Client: The target is the Impact N-terminal domain-containing protein from Emiliania huxleyi.

Target sequence: DAGSIEHGSELHDSGSTFQAHLCGIASADAALAALSAVHRDSRVRHAACVPWAYRVVEGGSGVVKRGCDDGGEAGAASRLAELLETAGAANVLVAVSRRVDGPMLGGRRFNHFLNCARELLEQCGY

Starting minibinder: SEEVKENIELALTLMDSLLKKIENSKDISEEKRKKIYEMVKKQKKSAEKIKKLLKAKKGSESYFRKAFRKYLSFMIKVHAKLQKQ

Predicted structure:
């Protein structure tokens, strides 16, 4: 079962808009519902890239399950997954959309992905 | 890598969840339900083959990442067909 989508502040750089989206999820099974909801959301559905990661500590077993995908932004998935691991964030999926794919930003784009995600995680209590 | 292994395991888990959702769907015709069910079963068989290749270390990280992205894209499309927004 997936919680409603929380949306972070928009970050604008060189014609691109970065924005984090977050769903609480109780199990890995809920990740698909969360991803489906995120990808259908009007803020996300037309984004050029949507990297995401999730981390779940399942009740009863205590087993940690995780997954991530670059969503069209090479190298972003592992960075988002590491953010969740380092923060100890549990039972959450975070995605960061990049709208209007502008000129290449180099390594600066990863700062935007991570800052957007970190900010929203903190706002939501993770 | 462990990330790739975790992603392939997730894909298989989600495909099983989708098969259950399709079986219990009340909002689509029996004909459409059967067609979608067979599509997901076919994808699951494909993912099981990918898991075997991964276990045998026959393939690159890039190959397995691309496979996962395809399965995820497919599953999102199927999930959307089962939902009304």
């Amino acid at each position: 079962d997936a919680g409603s989508i929380e949306h972070g502040s928009e970050l604008h750089d060189s014609g691109s808009t970065f924005q984090a989206h977050l769903c609480g999820i109780a199990s890995a099974d809920a990740a698909l519902a969360a991803l489906s909801a995120v990808h259908r959301d009007s803020r996300v559905r037309h984004a050029a890239c949507v990297p995401w990661a999730y981390r779940v500590v399942e009740g009863g077993s205590g087993v940690v399950k995780r997954g991530c995908d670059d969503g069209g932004e090479a190298g972003a998935a592992s960075r988002l997954a590491e953010l969740l691991e380092t923060a100890g964030a549990a039972n959450v999926l975070v995605a960061v959309s990049r709208r209007v794919d502008g000129p290449m930003l180099g390594g600066r784009r990863f700062n935007h992905f991570l800052n957007c995600a970190r900010e929203l995680l903190e706002q939501c209590g993770y | 890598s462990e990330e790739v292994k975790e992603n392939i395991e997730l894909a298989l888990t989600l495909m099983d969840s989708l098969l259950k959702k399709i079986e219990n769907s009340k909002d689509i015709s029996e004909e459409k339900r059967k067609k979608i069910y067979e599509m997901v079963k076919k994808q699951k068989k494909s993912a099981e083959k990918i898991k075997k290749l991964l276990k045998a270390k026959k393939g690159s990280e890039s190959y397995f990442r691309k496979a996962f992205r395809k399965y995820l894209s497919f599953m999102i499309k199927v999930h959307a067909k089962l939902q009304k927004q």

Consultant: Every structure and binding outcome here is a computed prediction, with no experiment behind it.

Client: The binder's G59 sits in a loop, with no lasting target contact. If it acquires G59->L, which way does binding move?

Consultant: Probably nowhere; the prediction stays flat, although the variant's placement is uncertain. Leucine probably has nothing to reach from this loop. The starting design remains the template, the best design so far, on which each step builds.

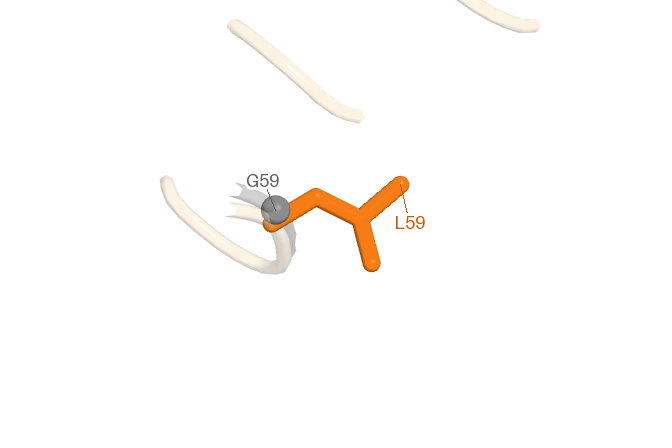
G59->L, with no target residue close enough to draw; close-ups show old side chains in gray, new ones in orange and target residues in blue. Each close-up shows one of several predicted models, with close polar atoms joined by dashes; the discussion ignores those that don't recur across predictions.

Client: I76, in the binder's third helix, rests against the target's S36 and H39. What's the likely effect of I76->G?

Consultant: Likely a loss in binding, and no reliable bound arrangement emerges. Glycine removes the packing side chain and tends to loosen helices; either could explain it.

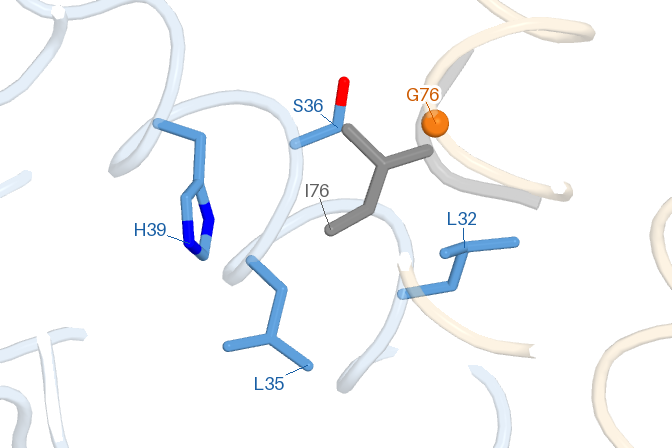
I76->G, overlaid on the template's pose, beside target L32, L35, S36 and H39.

Client: In the first helix, N7 hydrogen-bonds to the backbone of target C68, L10 touches Y54, and L14 touches D29 and L32. Does N7->K + L10->Y + L14->Y make a weaker binder?

Consultant: Yes, it is predicted to be weaker, with no dependable docking. Lysine may forfeit the hydrogen bond and the tyrosines may crowd the interface, but their effects can't be separated.

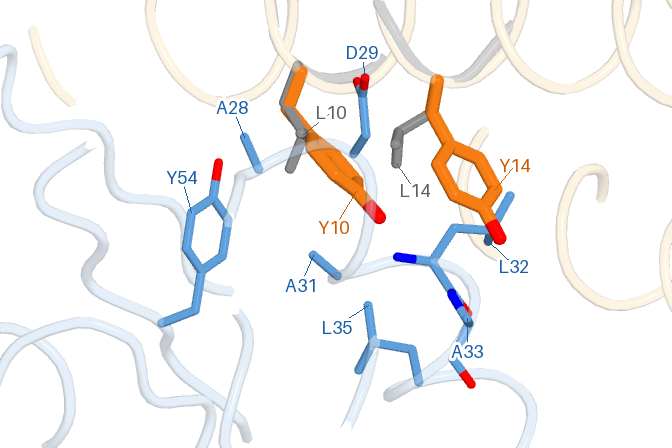
L10->Y and L14->Y, overlaid on the template's pose, with target residues including D29, L32 and Y54.

Client: Could N7->V + L14->Y + F68->W give a tighter hold? Besides those N7 and L14 contacts, it involves the binder's F68, which lies against target W52 and D69.

Consultant: No, a looser hold is expected, and the binding position is unclear. Valine's side chain cannot hydrogen-bond, and both new aromatics need more room. Any of the three could be responsible.

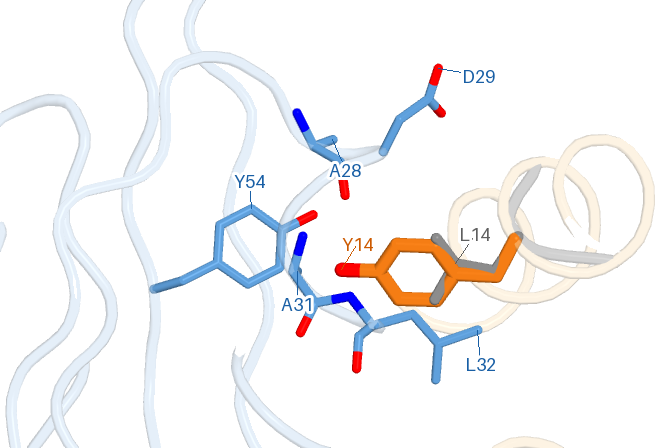
L14->Y, overlaid on the template's pose, near target A28, D29, A31, L32 and Y54.

Client: I only have budget for variants that improve binding. Does Q85->N qualify? Q85 ends the binder and has no regular target contact.

Consultant: It doesn't; predicted binding is flat. Asparagine finds no partner either, so shortening this amide seems immaterial. The template is unchanged.

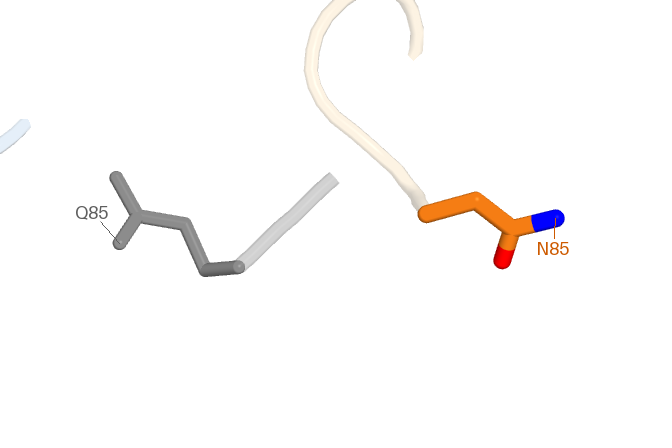
Q85->N, with the old binder overlaid on the new pose and no target residue close enough to draw.

Client: The binder's E6 and R69 form salt bridges with the target's R66 and D69, respectively, while I76 meets S36 and H39. True or false: E6->S + R69->Y + I76->V binds less tightly than the template.

Consultant: True, it is modelled as less tight, without a trustworthy pose. Giving up two charge pairs is a plausible cause, though the smaller valine may contribute.

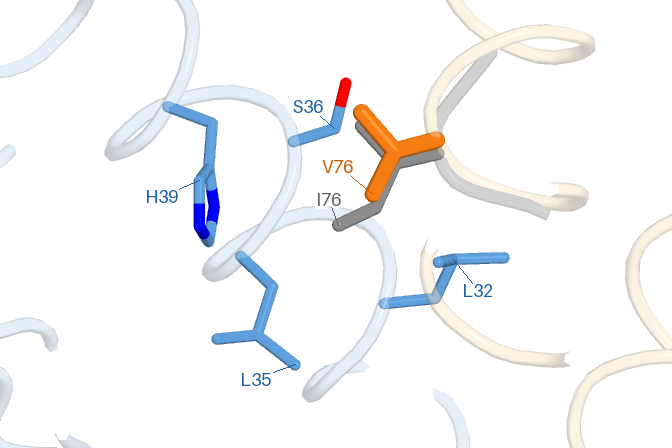
I76->V, overlaid on the template's pose, beside target L32, L35, S36 and H39.

Client: L10 leans on the target's Y54. Where does binding go with L10->T alone?

Consultant: Downward, most likely, and the predicted placement is unreliable. Threonine is shorter, more polar and less suited to a helix, so it probably covers the tyrosine ring less well.

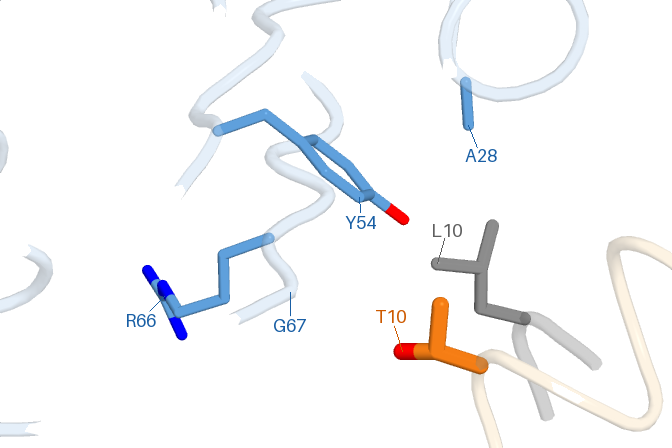
L10->T near target A28, Y54, R66 and G67.

Client: What should I expect from L14->Q, where the leucine touches target D29 and L32?

Consultant: A predicted loss, with no convincing complex. A polar amide is presumably a poor partner for the greasy side chain of L32.

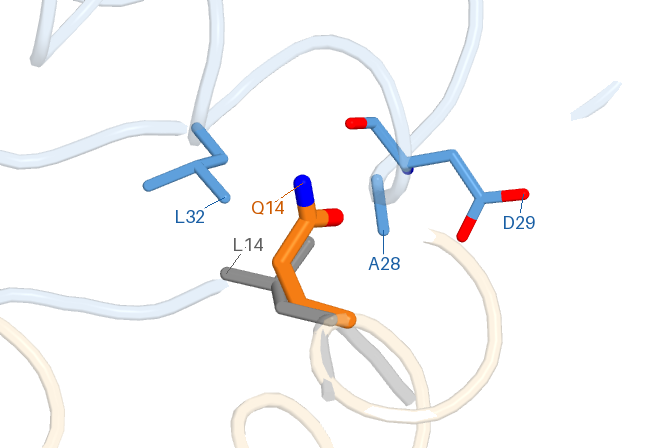
L14->Q, overlaid on the template's pose, near target A28, D29 and L32.

Client: Its neighbor M15 makes no sustained contact with the target. Does M15->A weaken the binder?

Consultant: Not weaker; stronger, in fact, according to the prediction. A15 makes no steady contact either, but the binder's S17 now meets target D29 while L14 loses touch with it. Alanine favors helices and may let this one settle differently, an indirect effect. This variant becomes the template.

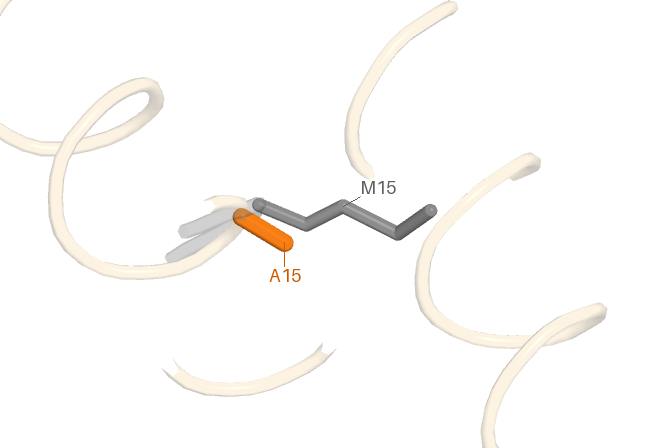
M15->A, with no target residue close enough to draw.

Client: K35, in the binder's second helix, has no consistent target contact. Could K35->E tighten the hold?

Consultant: No, the computed hold is looser and the docking uncertain. Contacts don't explain this; reversing the charge might disturb the binder's own fold.

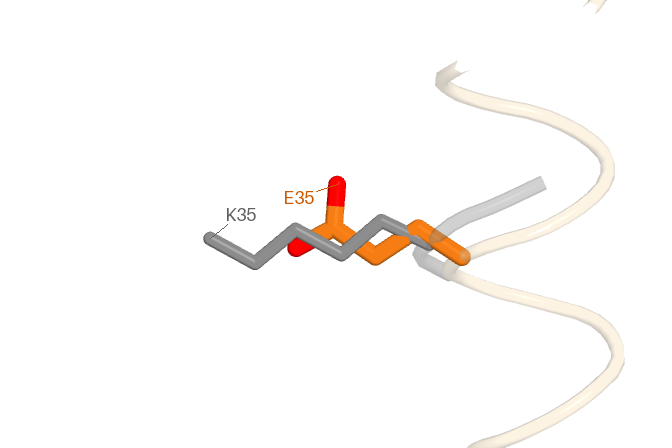
K35->E, with no target residue close enough to draw.

Client: Does E3->T + E6->D + H79->Y earn a place in my budget? E3 touches target C68 and S78, E6 pairs with R66, and H79 lies on L32, A33 and S36.

Consultant: It qualifies; predicted binding goes up. T3 only grazes C68, D6 keeps the packing and salt bridge with R66, and Y79 covers the same three residues. The binder's S17 loses D29, and its I76 loses H39. The larger ring may fit the target helix better, but no single mutation can take the credit. All three enter the template.

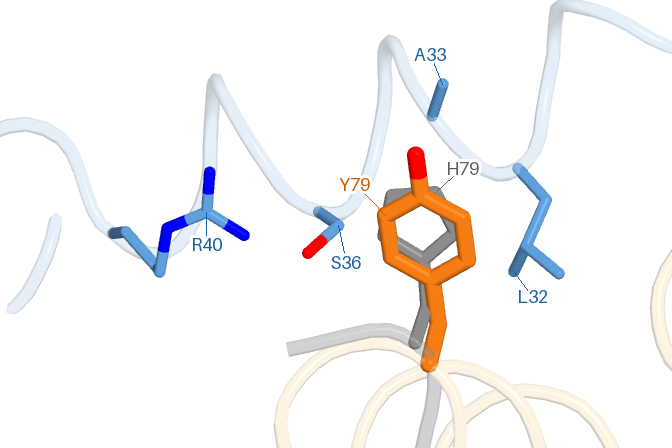
H79->Y beside target L32, A33, S36 and R40.

Client: The binder's L18 touches target L32, R65 has no steady partner, and Y79 covers L32, A33 and S36. True or false: L18->V + R65->K + Y79->F binds less tightly.

Consultant: True, far less tightly in the prediction, and no clear pose emerges. Valine may fall short of L32, and phenylalanine lacks tyrosine's hydroxyl, but this step can't apportion the loss.

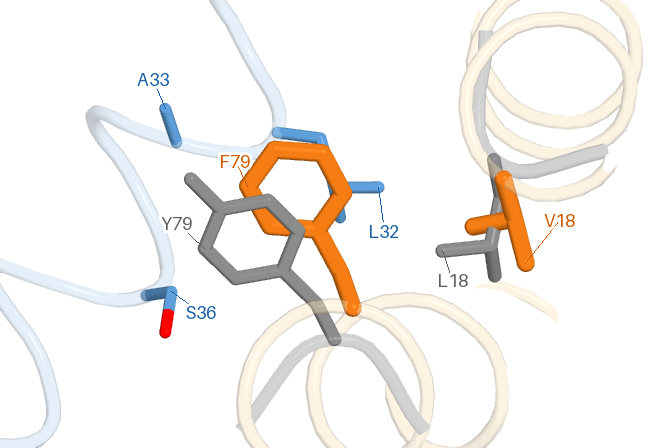
Y79->F and L18->V, overlaid on the template's pose, near target L32, A33 and S36.

Client: E2, at the start of the first helix, has no persistent target contact. Which way does E2->K move binding?

Consultant: Sharply downward, most likely. K2 has no steady contact either, so the cause is unclear. A positive charge could be unwelcome near the target's R66, or at a helix's amino end, where acids are stabilizing.

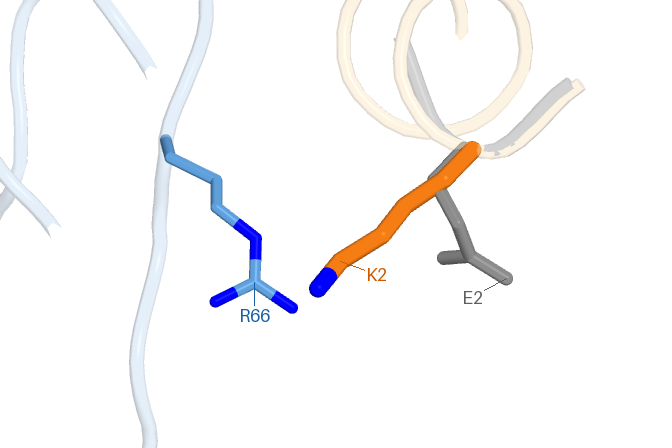
E2->K near target R66.

Client: T3 brushes target C68, T13 sits against A28 and D29, and L14 against L32. What's the likely effect of T3->W + T13->F + L14->Y?

Consultant: Likely a large loss, with no credible docking. Three bulky rings may hold the first helix off the target. Tyrosine at 14 recurs in losing combinations, which is suggestive, though none isolates it.

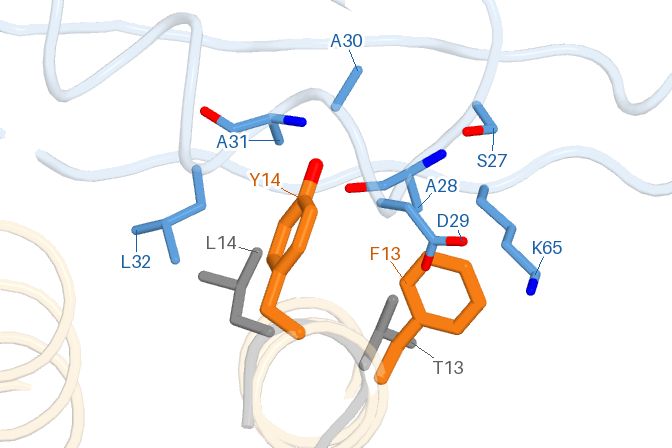
L14->Y and T13->F, overlaid on the template's pose, with target residues including A28, D29, L32 and K65.

Client: Does Y79->F by itself, at that contact with target L32, A33 and S36, make a weaker binder?

Consultant: Yes, a far weaker one is predicted. F79 touches the same three residues, so packing partners don't explain it. Only the hydroxyl is missing, which suggests this spot prefers a ring with a polar group, as histidine also has. This mutation could also account for the loss in the earlier triple containing it.

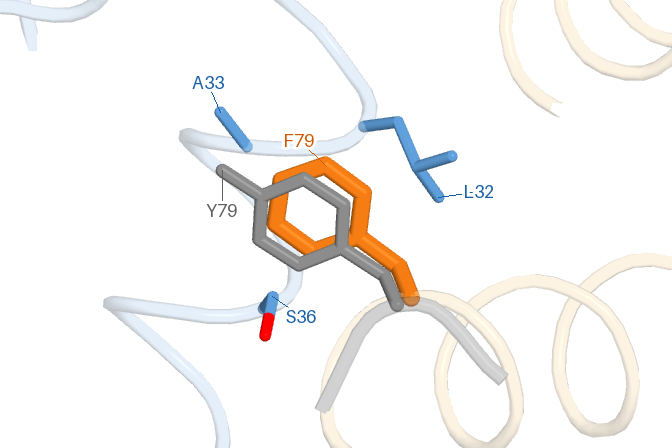
Y79->F beside target L32, A33 and S36.

Client: T13 rests on the target's A28 and D29. Could T13->I give a tighter hold?

Consultant: Yes, a tighter hold is expected. I13 keeps both contacts and also reaches target K65. Isoleucine is branched like threonine but longer and nonpolar, so it probably packs better against the alanine and the lysine's hydrocarbon stem. It joins the template.

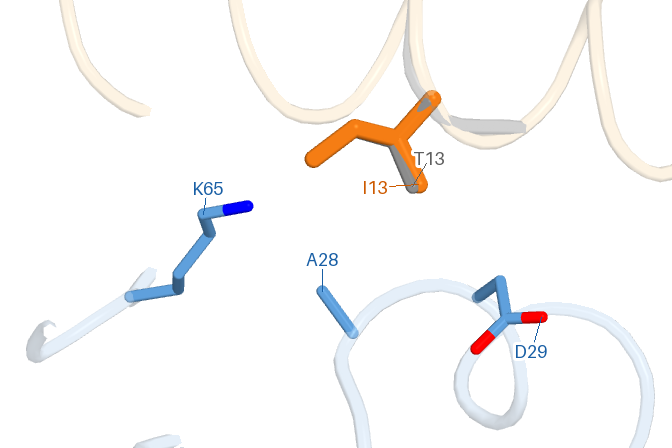
T13->I near target A28, D29 and K65.

Client: In this template, L14 touches target D29 and L32, and A80, in the third helix, just skims S36. Is L14->I + A80->D worth my budget?

Consultant: It is; computed binding rises. I14 keeps L32 but loses D29, while D80 hydrogen-bonds to S36 and forms a salt bridge with the target's R40. Those polar contacts are an attractive explanation, though neither mutation appears alone. Both are kept.

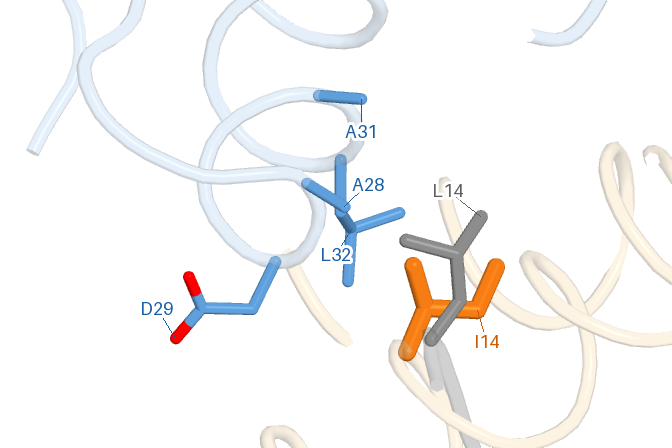
L14->I near target A28, D29, A31 and L32.

Client: Which design comes out best overall?

Consultant: That one, carrying E3->T + E6->D + T13->I + L14->I + M15->A + H79->Y + A80->D. Its interface is confidently modelled, and it is predicted to bind far better than the starting design.

Final sequence: SETVKDNIELALIIADSLLKKIENSKDISEEKRKKIYEMVKKQKKSAEKIKKLLKAKKGSESYFRKAFRKYLSFMIKVYDKLQKQ

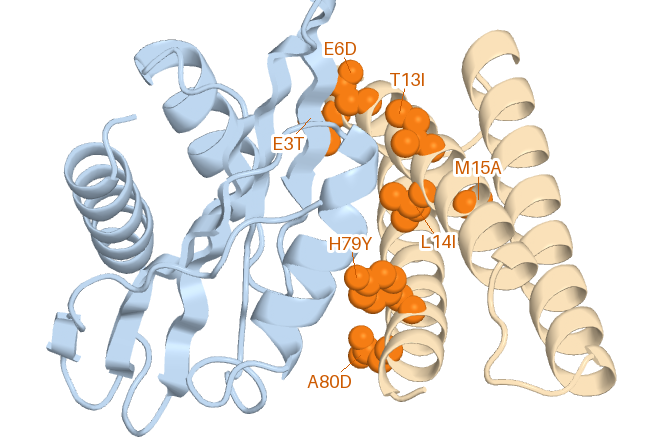
The final complex, with the target pale blue, the binder pale orange and side chains that differ from the start as orange spheres.

Client: So what does this target want from a binder?

Consultant: The predictions favor a nonpolar core supplied by the first and third helices. Binder positions 10, 13, 14 and 18 suit leucine or isoleucine, covering the target's A28, L32 and Y54. F68 and L72 cover target W52, L72 also meets L35, and I76 rests on S36. Position 79 favors tyrosine, hydroxyl included, over L32, A33 and S36.

Around that core, the favored design has matched polar partners: an acid at 6 for target R66, asparagine at 7 for the C68 backbone, arginine at 69 for D69, and aspartate at 80 for S36 and R40. Support for these comes from contacts and combined mutations only. Away from the interface, alanine is preferred to methionine at 15.

The predictions argue against threonine at 10, glutamine at 14, glycine at 76, phenylalanine at 79 and, less conclusively, several bulky aromatics along the first helix. They also disfavor charge reversals at 2 and 35, even though neither position steadily touches the target.